# Fitting a minibinder to a PemK/MazF toxin

How can a small helical protein grip a surface that mixes charged side chains, nonpolar groups and exposed backbone? Covering nonpolar groups is favorable, but polar groups stripped of water need new partners. Here the surface belongs to a type II toxin-antitoxin system PemK/MazF family toxin from Methanomethylophilus alvi.

Target: MKMRYHPEVISRKNTPKKWEIWQADVVFEDNNGHKVRPVVVLKRCGDSYKVLEVTSQSARTAWDVSLHDPYYAGLTKSSVVKCSRIRTISMKSFTRICGILSNEDVASIESLGY

Starting binder, 94 residues: QYLKKLVKKIFENIFGDEEDQKLINEMEKKVEKNKGLEKLMEKILKIFSNGIDLEKIAKLLKKASKKNREIVIKFLSKKKHFKKFLAIAFGISQ

Here is the predicted structure of the unmutated complex.
Amino acid sequence: MKMRYHPEVISRKNTPKKWEIWQADVVFEDNNGHKVRPVVVLKRCGDSYKVLEVTSQSARTAWDVSLHDPYYAGLTKSSVVKCSRIRTISMKSFTRICGILSNEDVASIESLGY
Amino acid sequence: QYLKKLVKKIFENIFGDEEDQKLINEMEKKVEKNKGLEKLMEKILKIFSNGIDLEKIAKLLKKASKKNREIVIKFLSKKKHFKKFLAIAFGISQ
């Protein structure tokens, strides 16, 4: 039996916080489309947030952090945080909170200087 | 004024709301006297406009002159995650 670790948390103040994982609508660079994908929240900058993208693809570099516990964070499959690329997205792009990274997975990302 | 805005925008992308006017002024003086460094910083800002891609920044720096590469690495390494990334990419032990 697979239980959700974080039920959907919808507050009246739906503000992304550091280390949370959210689904976010990410616009492709060439404006040729967009895709909802998980991101790790790093920092708010005015009306925008700096985030790291999450992918289900395998780690390709030493800066791709494979999550020890993606299910703790509200993800549904093995997941990798792409720590070599910091995206800036609008606060309007966040659609749904998934959860928050486990302490072990936060430590892995912090070890890269985040 | 243009050069100061260029350096300040790069600084803001790296450090967010923190300002280190001494670091900005030091870098502006170096850029003012070095057209190659100015062009390198412009290319870095262009990369930042699409998100900060550290792998692209490392590739760009590998093509730069040794002098300008070292100046930019020192500047970017004031941010801890850049320092750790650049140390690995360029084989610098810290």

All structures come from models, and the effects on binding are predicted from them rather than measured. Each variant makes one substitution in the reference, the best design so far, and is compared with it.

## Helix 6 and the loop before helix 4

Q: What follows from changing binder Lys84 to Arg in helix 6?

A: The variant comes out behind in the prediction. Both side chains are positive, and neither design can be placed reliably on the target, so contacts offer no explanation.

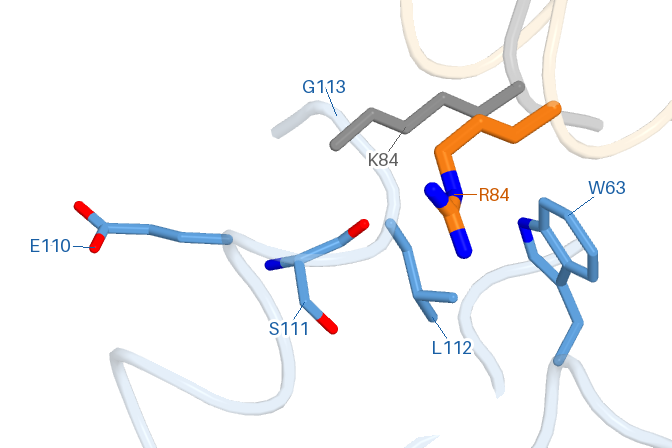
Lys84 to Arg, with the old side chain gray, the new one orange, and target residues including Trp63 and Ser111 blue. In every panel, a dashed line is a polar contact in that particular model; the text follows the consensus of the predictions, so the two can differ.

Q: How does binder Asp53 to Asn, in the loop before helix 4, fare?

A: It comes out ahead in the prediction and becomes the reference. The binder now has a credible placement, with Asn53 just grazing target Glu29, Ser84 and Arg85. Removing a negative charge may ease repulsion from Glu29, though such light contacts are thin evidence.

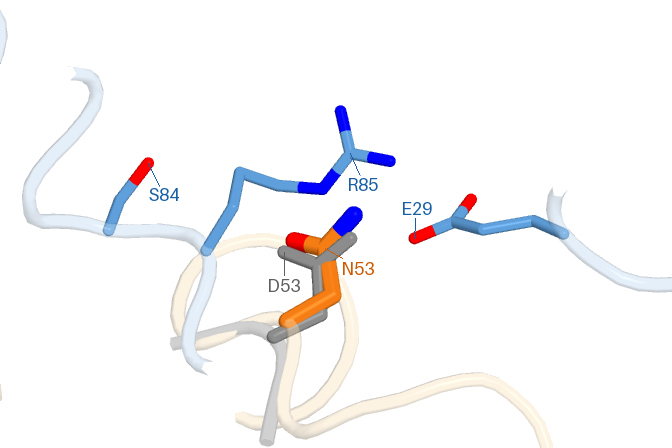
Asp53 to Asn, beside target Glu29, Ser84 and Arg85.

## Helices 1, 4 and 6

Q: What does binder Asn13 to Asp do in helix 1?

A: The prediction puts it far behind. The backbone of Asn13 hydrogen-bonds to target Lys50, whereas the variant has no dependable placement. An acid near lysine looks attractive, and the old contact does not explain the loss.

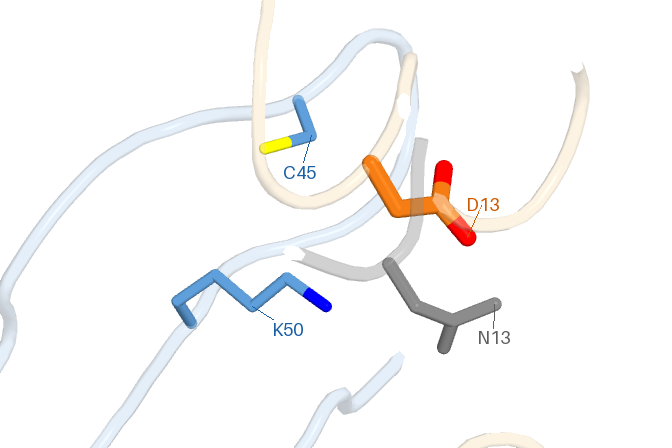
Asn13 to Asp, overlaid on the earlier pose near target Cys45 and Lys50.

Q: Back in helix 6, how does binder Lys84 to Ala compare?

A: This variant falls far behind in the prediction. In the current reference, Lys84 lies against target Trp63, Leu112 and Gly113 and hydrogen-bonds to the backbone of Ser111. Alanine lacks both the long hydrocarbon stem and the amino group, which may be why the placement becomes uncertain.

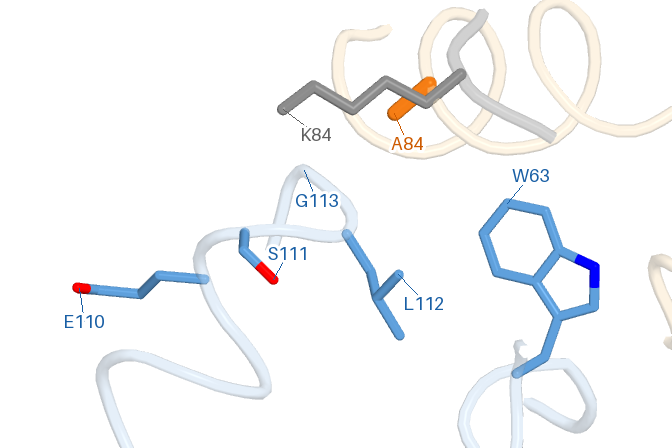
Lys84 to Ala, with target Trp63 and Glu110 through Gly113.

Q: What about binder Glu55 to Arg in helix 4?

A: It comes out far behind in the prediction. Glu55 rests against target Ser84, but with arginine no reliable complex emerges. The new positive charge may be repelled by nearby target Arg85.

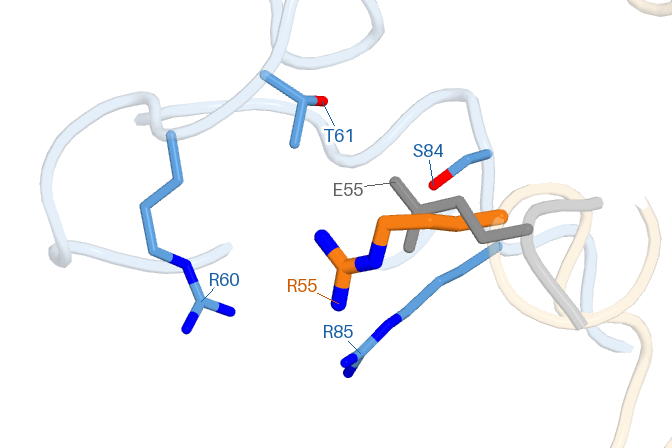
Glu55 to Arg, with target Arg60, Thr61, Ser84 and Arg85.

Q: Where does binder Ile88 to Glu, in helix 6, leave the design?

A: Far ahead in the prediction, so Glu88 joins Asn53 in the reference. Isoleucine's nonpolar contact with target Trp63 gives way to a hydrogen bond, presumably between the carboxylate and the indole NH. Binder Leu54 and His81 also gain contact with Trp63, while binder Lys84 trades its hydrogen bond to target Ser111 for packing against it. The gain plausibly reflects a closer fit around the whole tryptophan.

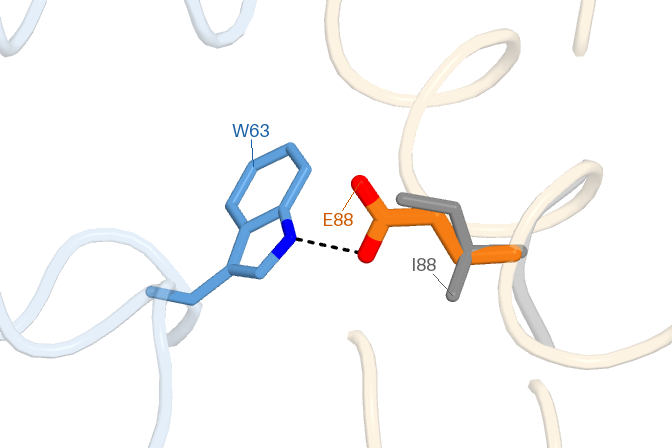
Ile88 to Glu, beside target Trp63.

## Around target Ser84 and Ile86

Q: What is the effect of binder Ile52 to Val, in the loop before helix 4?

A: The prediction places it behind. Both residues touch target Ile86 and form a hydrogen bond with it, backbone to backbone. Valine may bury less nonpolar surface, but the unchanged contacts do not settle the cause.

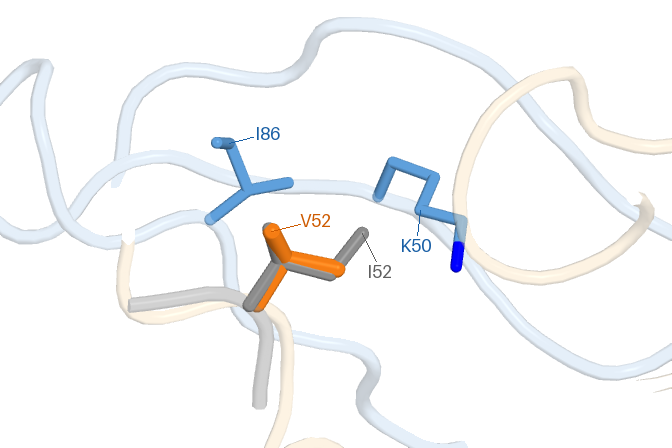
Ile52 to Val, with target Lys50 and Ile86.

Q: How does binder Glu55 to Tyr fare in helix 4?

A: It comes out about level in the prediction, so Glu55 stays. Tyrosine keeps the contact with target Ser84 and adds packing and a hydrogen bond to target Thr61, without evident benefit. A negative charge seems unnecessary here, and arginine's trouble looks more like charge than bulk.

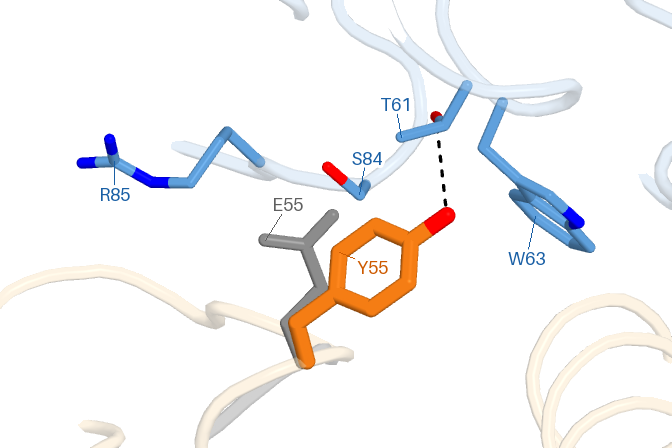
Glu55 to Tyr, with target Thr61, Trp63, Ser84 and Arg85.

Q: Next door in helix 4, what does binder Leu54 to Asn do?

A: The variant lands far behind in the prediction. Leu54 nestles among target Trp63, Ser84 and Ile86, its backbone hydrogen-bonded to that of Ser84. With asparagine the binder has no clear placement, probably because a polar amide suits this largely nonpolar spot poorly.

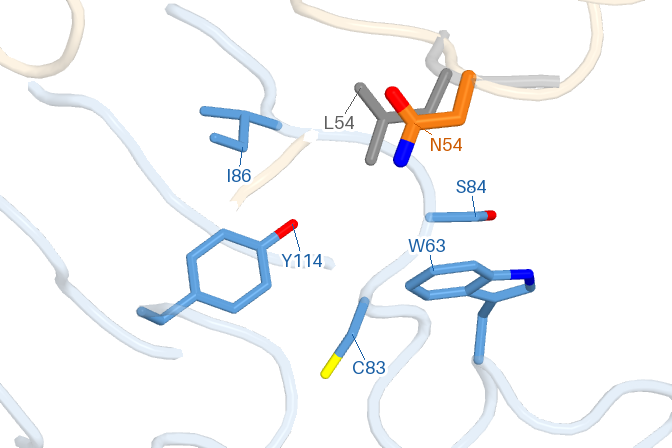
Leu54 to Asn, among target residues including Trp63, Ser84 and Ile86.

Q: What comes of binder His81 to Tyr in helix 6?

A: Tyrosine comes out ahead in the prediction and is carried forward. It keeps histidine's contacts with target Trp63, Gly113 and Tyr114 and also reaches Ile86. The larger ring likely covers this nonpolar patch more fully.

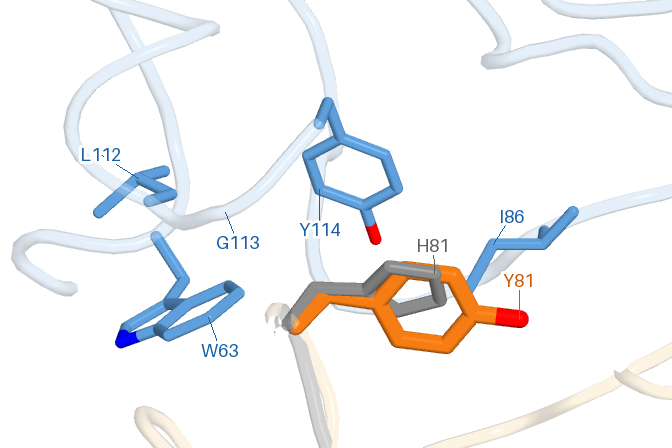
His81 to Tyr, among target residues including Trp63, Ile86 and Tyr114.

## The Lys43 side of the target and binder helices 1 to 3

Q: With Glu88 and Tyr81 in place, how does binder Asn13 to Asp fare in helix 1?

A: Again it is far behind in the prediction, this time with an interpretable complex. Its backbone hydrogen bond moves from target Lys50 to Lys43, and it touches target Cys45. The backbone of binder Glu12 also bonds to Lys43, while binder Ile14 and Asn53 settle against target Lys50 and Arg85, respectively.

In exchange, Lys43 loses its hydrogen bond to the backbone of binder Phe15 and its salt bridge with binder Glu18, and binder Leu54 parts from target Ile86. The added charge may pull helix 1 into an arrangement that disturbs packing elsewhere.

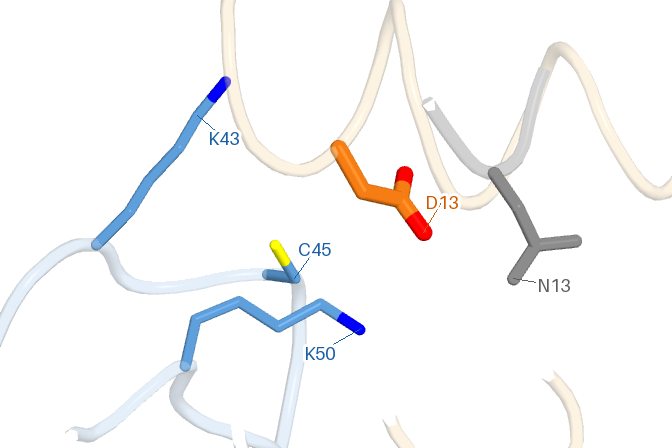
Asn13 to Asp, with the old binder overlaid on the new pose near target Lys43, Cys45 and Lys50.

Q: What does binder Glu28 to Gln do in helix 2?

A: The prediction is essentially unchanged, and the reference stands. Neither residue makes lasting contact with the target, so this charge probably matters little to the interface.

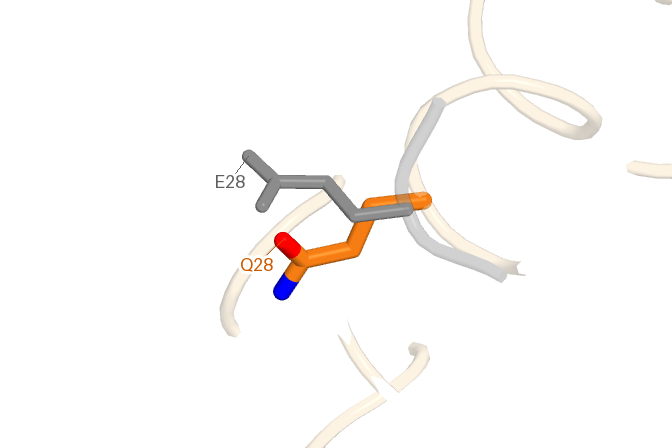
Glu28 to Gln, with no target residue close enough to draw.

Q: And binder Ile47 to Val in helix 3?

A: The two designs come out roughly even in the prediction, and Ile47 remains. Neither side chain consistently touches the target, and the binder appears to tolerate one carbon fewer here.

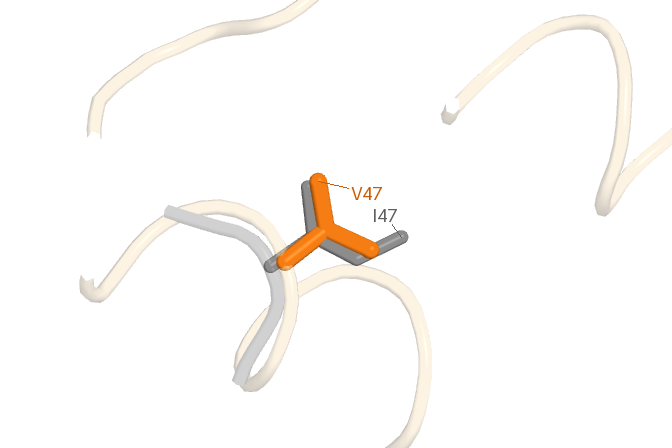
Ile47 to Val, with no target residue within drawing range.

## The binder's loops

Q: In the loop before helix 4, how does binder Ile52 to Phe compare?

A: It drops far behind in the prediction. Isoleucine's packing and backbone bond with target Ile86 give way to an uncertain placement. Since valine also trails, this position seems sensitive to size and shape as well as hydrophobicity.

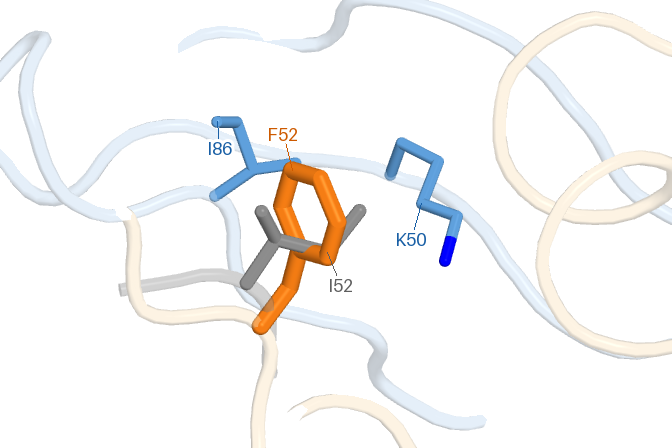
Ile52 to Phe, overlaid on the earlier pose near target Lys50 and Ile86.

Q: What follows from binder Glu18 to Ser, in the loop after helix 1?

A: The variant finishes about level in the prediction and is not kept. The salt bridge with target Lys43 disappears, and serine finds no steady partner. Water may compensate for the lost pairing, which suggests that breaking this bridge alone does not explain the Asp13 result.

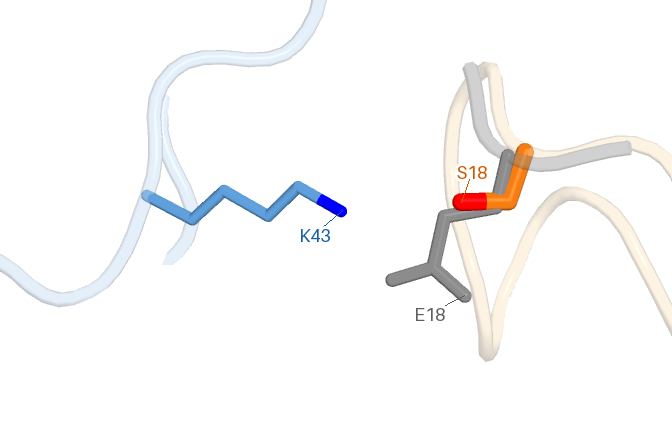
Glu18 to Ser, beside target Lys43.

Q: What happens with binder Gly51 to Gln, in the loop after helix 3?

A: The prediction leaves it far behind. Gly51 only brushes target Ile86, yet the variant cannot be positioned reliably. Glycine may allow a backbone turn or a close approach that glutamine hinders.

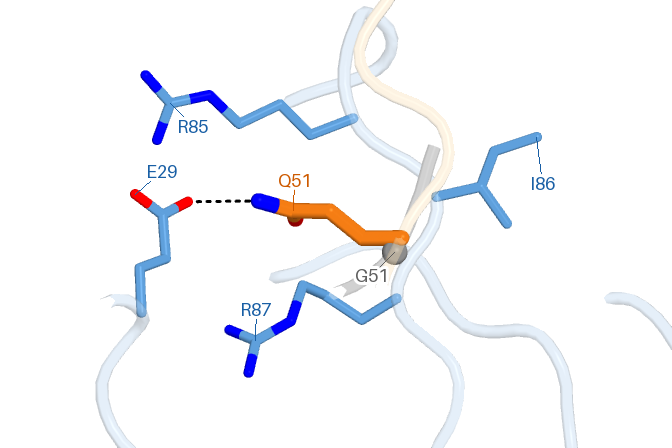
Gly51 to Gln, with target Glu29, Arg85, Ile86 and Arg87.

## The whole interface

The best design combines Asp53 to Asn, Ile88 to Glu and His81 to Tyr. It comes out far ahead of the start in the prediction, with a confidently modelled interface.

Final binder: QYLKKLVKKIFENIFGDEEDQKLINEMEKKVEKNKGLEKLMEKILKIFSNGINLEKIAKLLKKASKKNREIVIKFLSKKKYFKKFLAEAFGISQ

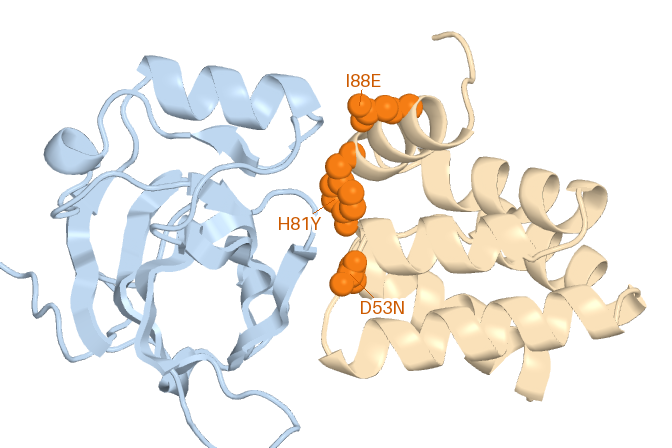
The final complex, with the target pale blue, the binder pale orange and side chains that differ from the start as orange spheres.

The predictions favor a binder that surrounds target Trp63 and covers Ile86. On the binder, that means nonpolar leucine at 54, tyrosine's ring at 81, a long lysine at 84 and a hydrogen-bonding glutamate at 88. Binder Phe85 also touches Trp63 but is untested. Backbone bonds from binder positions 52 and 54 to target Ile86 and Ser84 accompany this packing, with glycine favored at 51, isoleucine at 52 and neutral asparagine at 53.

Binder positions 18, 28 and 47 tolerate the substitutions tried, and 55 accepts tyrosine. The predictions disfavor aspartate at 13, glutamine at 51, a smaller or bulkier side chain at 52, a polar amide at 54, arginine at 55, and alanine or, on the starting design, arginine at 84.